## Starting design

The target was a DUF1488 family protein from Vibrio, possibly a single domain of it, and the design was an 86-residue minibinder.

Target sequence: MEVDAWDFSESEFWYKQNLDALMFDAEYDGDRYTFAIPVGVINDHFGTDDSKEDAFDNYQENIGDFQDMAARFASDVESDDETPHYFIGSDDFSDYF

Starting binder: MSKEEEIEELKKEIEDIIDDIIDLMPDLLWLIRKAIKQAAAESSELDKAIALYESAIEIMKKFQEIIEKLRELYQKLIEYFEKASQ

Folding the sequences together gives this model.
Amino acid sequence: MEVDAWDFSESEFWYKQNLDALMFDAEYDGDRYTFAIPVGVINDHFGTDDSKEDAFDNYQENIGDFQDMAARFASDVESDDETPHYFIGSDDFSDYF
Amino acid sequence: MSKEEEIEELKKEIEDIIDDIIDLMPDLLWLIRKAIKQAAAESSELDKAIALYESAIEIMKKFQEIIEKLRELYQKLIEYFEKASQ
Repeated sequence: MEVDAWDFSESEFWYKQNLDALMFDAEYDGDRYTFAIPVGVINDHFGTDDSKEDAFDNYQENIGDFQDMAARFASDVESDDETPHYFIGSDDFSDYF
Repeated sequence: MSKEEEIEELKKEIEDIIDDIIDLMPDLLWLIRKAIKQAAAESSELDKAIALYESAIEIMKKFQEIIEKLRELYQKLIEYFEKASQ
């Protein structure tokens, strides 16, 4: 996948309770893909309290960096067939953010 | 299995169904947006727009199935609490 071909212009984000994760989507070559990042991973990076509200604030305030990370991660990793197509854990977040 | 364990399993099933419904909302929104863009951009793209509408309809049918399961589980939970209070 080419990093510059990802389209985040109509991206949505939401919470997935059974993953305790912030989810967001993007488009590549006309297809929709979803990303999951555990709330705890986000909050640990930014040094904030471990709450979904803080993780969502951190995401929204730094959305360009998250989108750039997602595009680069997706260029190295194969997607799953089902949501979440990409799961960005602690090590991956550290490597790509 | 204890009553407490049955209640916790039911709650987890309801939570999983709610998670599934929440995941489907952005998918449906994306399909609707794409269908509108295809129809507005070119009349020659009509087949692609129809395919996107059919995909959106299929997702709505899955919503109906999930909502029916959630209603059935909710009724079982209500019956369980009513029996426990007797």

All complexes described here were modelled, so both structures and binding outcomes are predictions rather than measurements.

The binder laid its first helix across the target's strands. At one end, binder Asp19 hydrogen-bonded to target Gln17 and Asn18. In the middle, binder Ile22 and Pro26 rested on target Trp14, while binder Asp23 hydrogen-bonded to that tryptophan and paired with target Lys16. Further along, binder Asp27, Leu29, Trp30, Arg33, Lys34 and Lys37 faced a charged surface formed by target Glu10, Glu12, Glu27, Asp31 and Arg32.

Each variant was made from and compared with the parent sequence, meaning the best design up to that point.

## Variant 1: Ile36Gly

Binder Ile36, late in the first helix and without steady target contact, became glycine. The variant ranked lower and could not be placed reliably on the target. Contacts do not explain this, though glycine may have weakened the helix or the binder's internal packing.

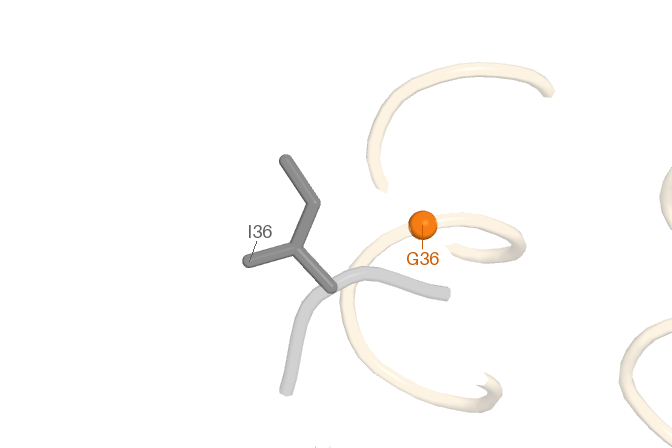
Ile36Gly, with no target residue near enough to draw; close-ups show the old side chain in gray, the new one in orange and target residues in blue. Each close-up shows one of several predicted models, with close polar atoms joined by dashes; the text goes by what most predictions agree on, which may be fewer bonds.

## Variant 2: Asp19Gly

Glycine replaced binder Asp19, which lay against target Lys16, Gln17 and Asn18 and hydrogen-bonded to the Gln17 and Asn18 backbone and the Asn18 side chain. The calculation disfavored the edit. No dependable binding mode emerged, plausibly because a polar anchor had been removed.

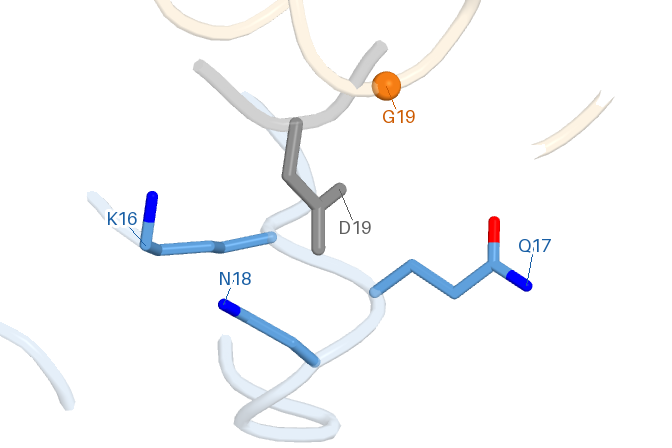
Asp19Gly beside target Lys16, Gln17 and Asn18.

## Variant 3: Lys34Tyr

Binder Lys34, which formed a salt bridge with target Glu27, was changed to tyrosine. This variant came out far behind in the prediction. Its placement was uncertain, but losing a positive charge beside an acidic surface was a possible cause.

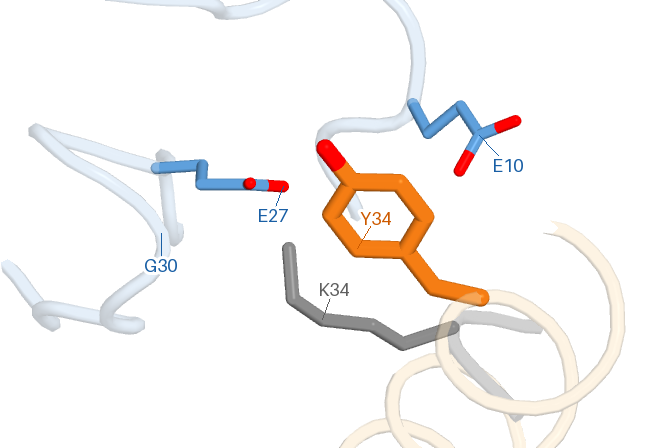
Lys34Tyr laid onto the parent's pose, with target Glu10, Glu27 and Gly30.

## Variant 4: Lys34Gly

The same binder lysine became glycine, removing the side chain that reached target Glu27. The design ranked far lower, again without a reliable pose. Since both a large and a tiny replacement fared badly, the lysine's charge probably mattered in this parent.

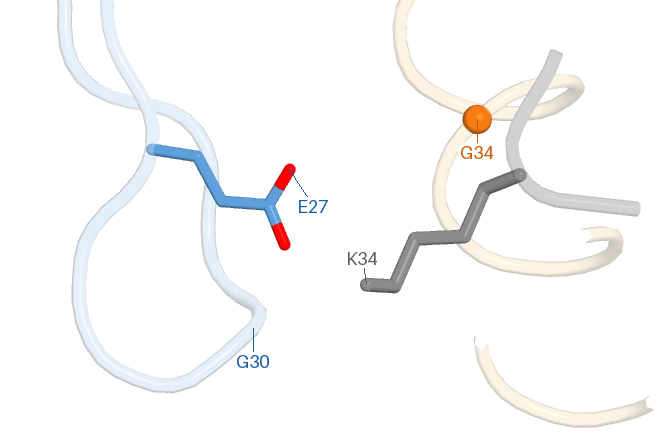
Lys34Gly laid onto the parent's pose, with target Glu27 and Gly30.

## Variant 5: Asp27Glu

Binder Asp27, salt-bridged to target Arg32, was lengthened by one methylene group to glutamate. The modelled interface improved, and this variant became the parent sequence. The new glutamate lay against Arg32, although the salt bridge was no longer seen. A better fit of the longer side chain, or glutamate's greater preference for helices, may account for the gain.

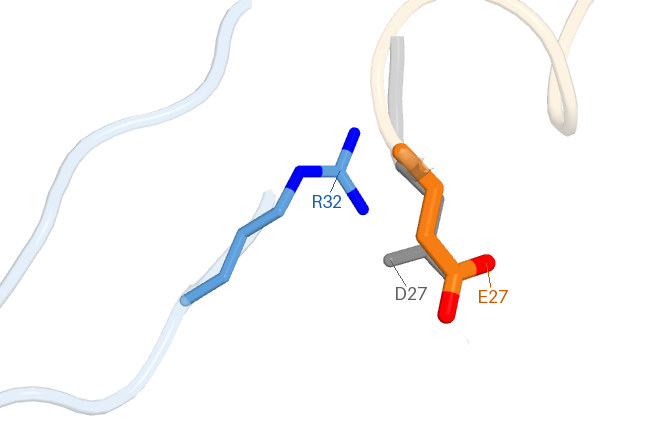
Asp27Glu next to target Arg32.

## Variant 6: Glu27Met

Methionine replaced the new binder Glu27, which rested on target Arg32. The variant ranked lower, so glutamate stayed. The binder adopted a different pose, with Met27 against target Phe13. A hydrophobic side chain here may have favored an aromatic neighbor over the charged arginine.

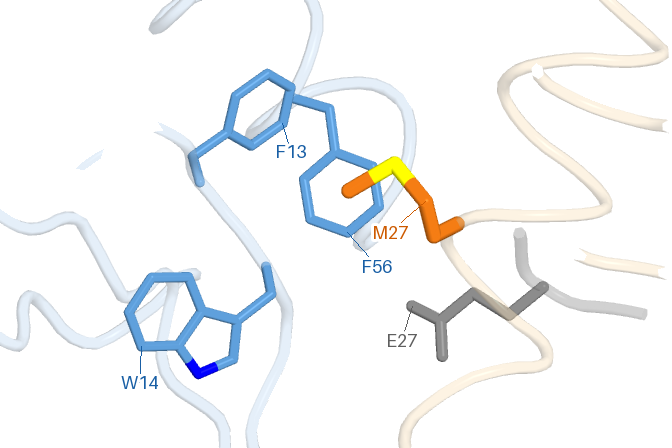
Glu27Met with the old binder laid onto the new pose, showing target Phe13, Trp14 and Phe56.

## Variant 7: Glu15Asn

Binder Glu15, which leaned on target Gln17 in this parent, became the shorter, neutral asparagine. The ranking was essentially unchanged, and the edit was not kept. Asn15 only grazed target Gln17 and Asn18, and binder Asp23 stopped packing against target Lys16. Neither change seemed to matter much in this background.

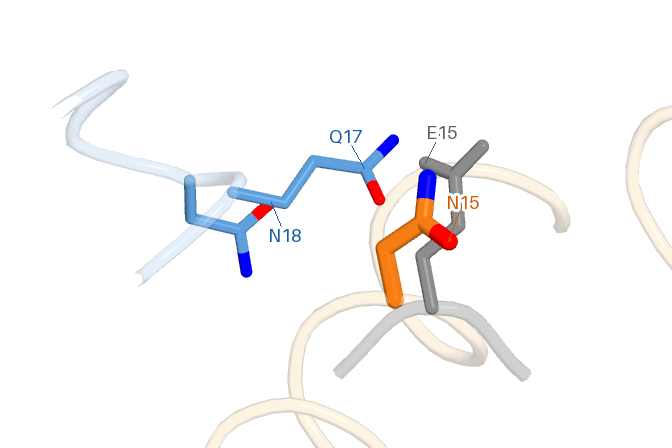
Glu15Asn near target Gln17 and Asn18.

## Variant 8: Leu29Lys

Binder Leu29, which sat against target Glu12, was changed to lysine. The variant came out far ahead in the prediction and became the parent sequence, now carrying Asp27Glu + Leu29Lys. Lys29 kept the packing and added a salt bridge to Glu12, while binder Lys34 lost a hydrogen bond to the backbone of target Gly30. Lysine probably suited the site because its hydrocarbon stem can pack as leucine did while its tip complements the acid.

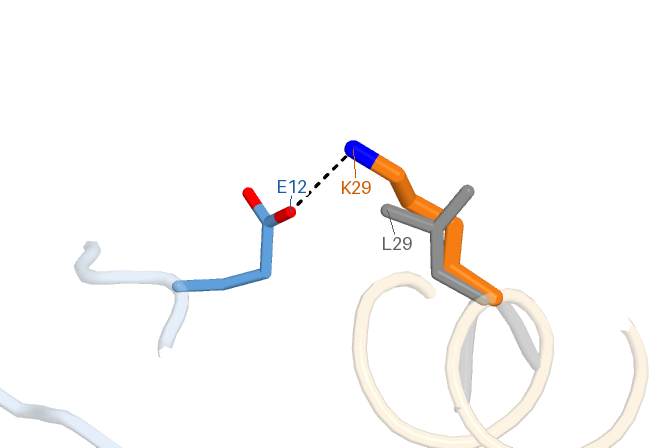
Leu29Lys beside target Glu12.

## Variant 9: Glu15Asn

Asparagine was tried again at binder position 15, where the glutamate now only brushed target Gln17. This time the calculation strongly disfavored it. Asn15 packed against Gln17, and binder Lys34 regained its salt bridge with target Glu27. These contacts do not explain the drop, but an edit that was neutral in one parent had proved costly in another.

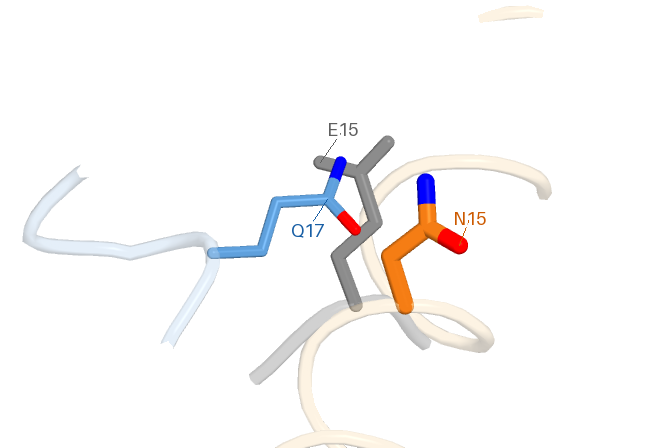
Glu15Asn with target Gln17.

## Variant 10: Glu9Lys

This edit reversed the charge of binder Glu9, early in the first helix and with no lasting target contact. The design ranked far lower. Lys9 also found no steady partner. Elsewhere, binder Arg33 lost its salt bridge to target Glu12, while binder Asp19 and Lys34 gained bridges to target Lys16 and Glu27, respectively. Any effect was presumably indirect, perhaps through the distribution of charge along the helix.

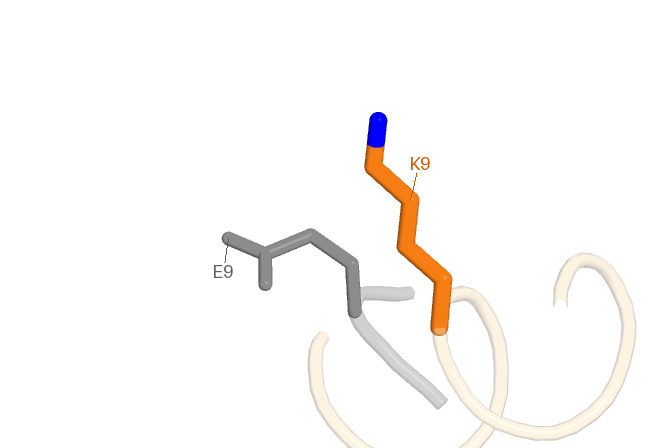
Glu9Lys, with no target residue close enough to be shown.

## Variant 11: Asp19Glu

Binder Asp19, packed against target Lys16 and Gln17 and hydrogen-bonded to Gln17 and Asn18, was extended to glutamate. The modelled interface deteriorated sharply. Glu19 touched Gln17 and Asn18 and formed a salt bridge with Lys16, but the hydrogen bonds were gone. Binder Lys34 also paired with target Glu27. Charge alone seemed insufficient at position 19, where aspartate's shorter reach probably set the hydrogen-bond geometry.

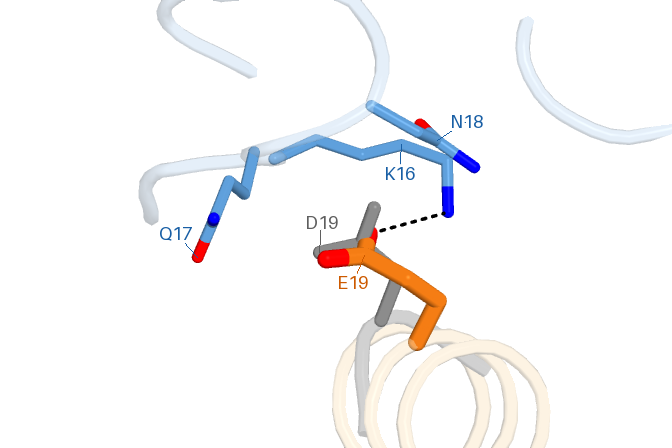
Asp19Glu among target Lys16, Gln17 and Asn18.

## Variant 12: Asp19Leu

Leucine, similar in shape but nonpolar, replaced binder Asp19, the hydrogen-bonding partner of target Gln17 and Asn18. The variant fell far behind in the prediction. Leu19 kept only packing with Gln17. Binder Asp23 and Trp30 lost their hydrogen bonds to target Trp14 and Glu27, and binder Glu27 came away from target Arg32, though binder Lys34 regained its salt bridge. Removing the polar anchor appeared to loosen contacts well along the helix.

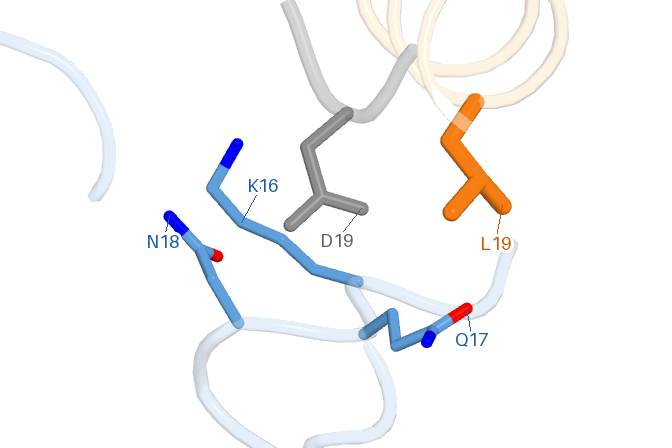
Asp19Leu with target Lys16, Gln17 and Asn18.

## Variant 13: Glu27Asp

Binder Glu27, lying against target Arg32, was returned to the original aspartate. The reversion ranked far lower. Asp27 both touched Arg32 and formed a salt bridge with it, and binder Lys34 paired with target Glu27. However, binder Trp30 lost its hydrogen bond to target Glu27, and binder Arg33 its bridge to target Glu12. The shorter acid may have engaged Arg32 at the expense of neighboring contacts.

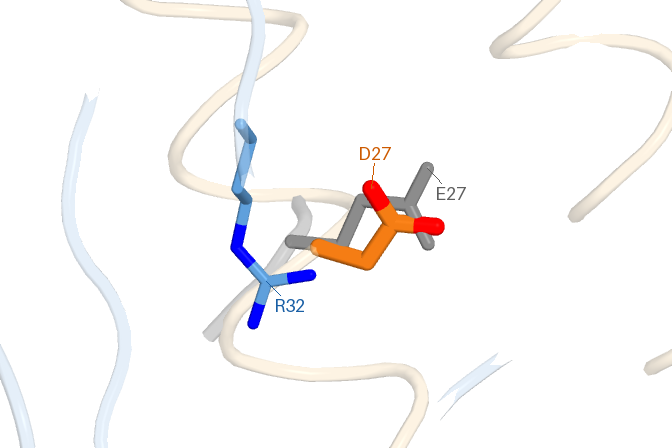
Glu27Asp next to target Arg32.

## Variant 14: Lys37Tyr

Tyrosine replaced binder Lys37, which formed a salt bridge with Glu10 in a target loop. The edit was heavily disfavored by the calculation. Tyr37 made no persistent contact, and the hydrogen bond from binder Trp30 to target Glu27 disappeared. The charge pair had likely helped hold this end of the helix in place.

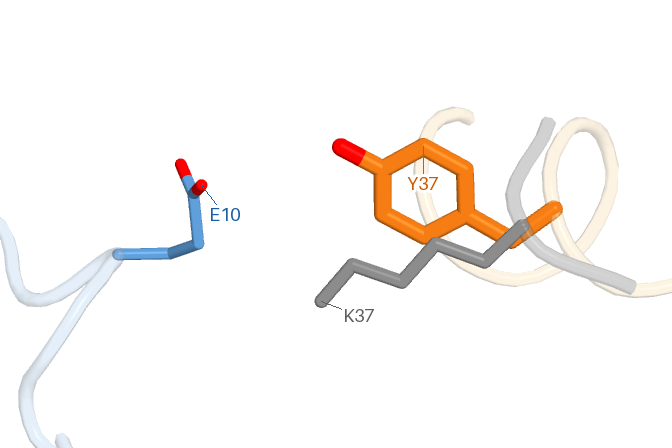
Lys37Tyr near target Glu10.

## Variant 15: Ile22Met

Binder Ile22, which rested on Trp14 in a target strand, became methionine. The variant came out behind in the prediction. Met22 still packed against Trp14 and added a hydrogen bond to it through the binder backbone, while binder Glu15 and Asp19 gained packing with target Gln17 and Asn18, respectively. The added contacts leave the result unexplained, although the stiffer, branched isoleucine may have fitted the ring better.

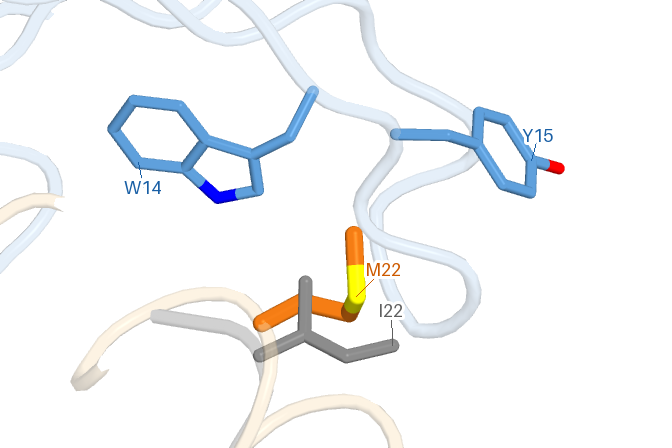
Ile22Met beside target Trp14 and Tyr15.

## Variant 16: Trp30Phe

Binder Trp30, hydrogen-bonded to target Glu27 and lying over target Asp31 and Arg32, was changed to phenylalanine. The modelled interface deteriorated greatly. Phe30 touched target Glu27 and Arg32 but had no ring NH to donate a hydrogen bond. Binder Glu27 lost its packing, and binder Arg33 and Lys37 their salt bridges, while binder Lys34 gained a hydrogen bond to the target Gly30 backbone. Tryptophan's size and donor group probably both helped seat this region.

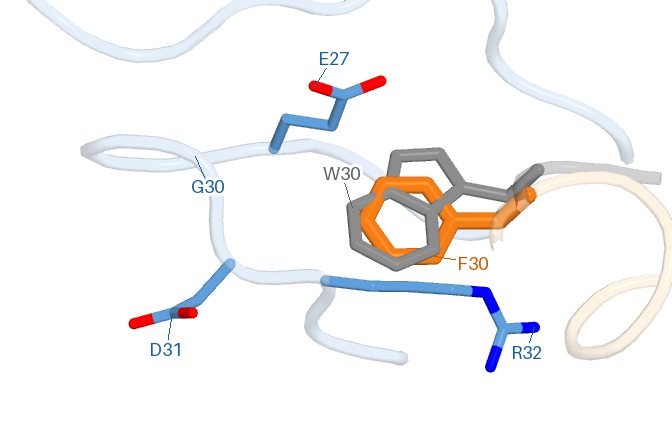
Trp30Phe with target Glu27, Gly30, Asp31 and Arg32.

## Variant 17: Arg33Pro

Proline replaced binder Arg33, which lay along target Glu10, hydrogen-bonded to its backbone and formed a salt bridge with target Glu12. The design ranked far lower. Pro33 had no steady target contact, and binder Lys37 lost its bridge to Glu10, although binder Lys34 paired with target Glu27. Besides removing a well-placed charge, proline probably distorted the helix.

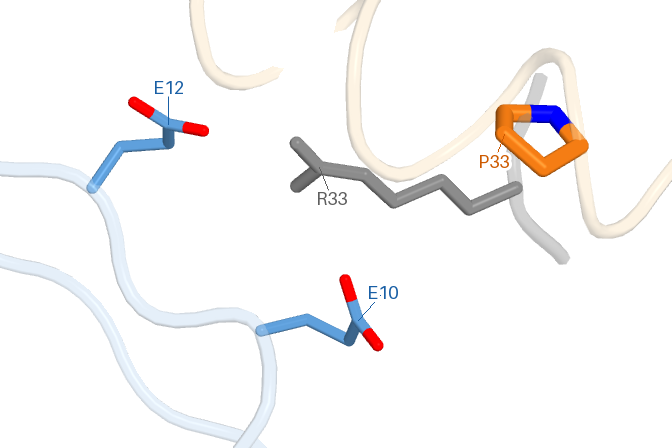
Arg33Pro near target Glu10 and Glu12.

## Final design and the target's preferences

The best design overall was variant 8, carrying Asp27Glu + Leu29Lys. It ranked far higher than the starting design, and its interface was predicted with confidence.

Final binder: MSKEEEIEELKKEIEDIIDDIIDLMPELKWLIRKAIKQAAAESSELDKAIALYESAIEIMKKFQEIIEKLRELYQKLIEYFEKASQ

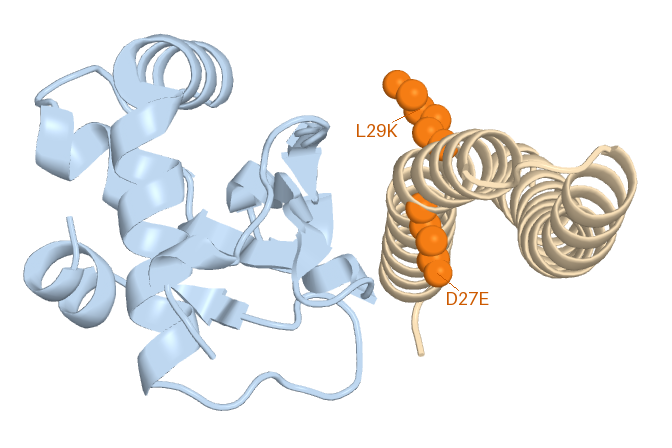
The whole final complex, with the target in pale blue, the binder in pale orange and the side chains changed by Asp27Glu + Leu29Lys as orange spheres.

The predictions favor a binder helix with an acidic end, a nonpolar middle and a basic end. At the acidic end, binder position 19 favors aspartate for its hydrogen bonds to target Gln17 and Asn18; glycine, glutamate and leucine all ranked lower. In the middle, isoleucine at binder position 22 is preferred over methionine against target Trp14. Binder Asp16, Asp23 and Pro26 also contacted the target in the final model, but were never varied.

Binder position 27 favors glutamate over aspartate or methionine beside target Arg32, and position 30 favors tryptophan, which can both pack and donate a hydrogen bond to target Glu27. At the basic end, binder Lys29, Arg33 and Lys37 supply long, positive side chains for target Glu10 and Glu12. Placing lysine opposite Glu12 gave the largest predicted gain.

The calculations argue against glycine or proline in this helix and against exchanging its interface lysines for tyrosine. They also caution against treating peripheral residues such as binder Glu9 and Glu15 as free to change, or judging an edit by one added salt bridge. The bridge from binder Lys34 to target Glu27 was absent from the final model and reappeared in several variants that ranked far lower. What the predictions favor is charge complementarity that leaves the surrounding hydrogen bonds and packing intact.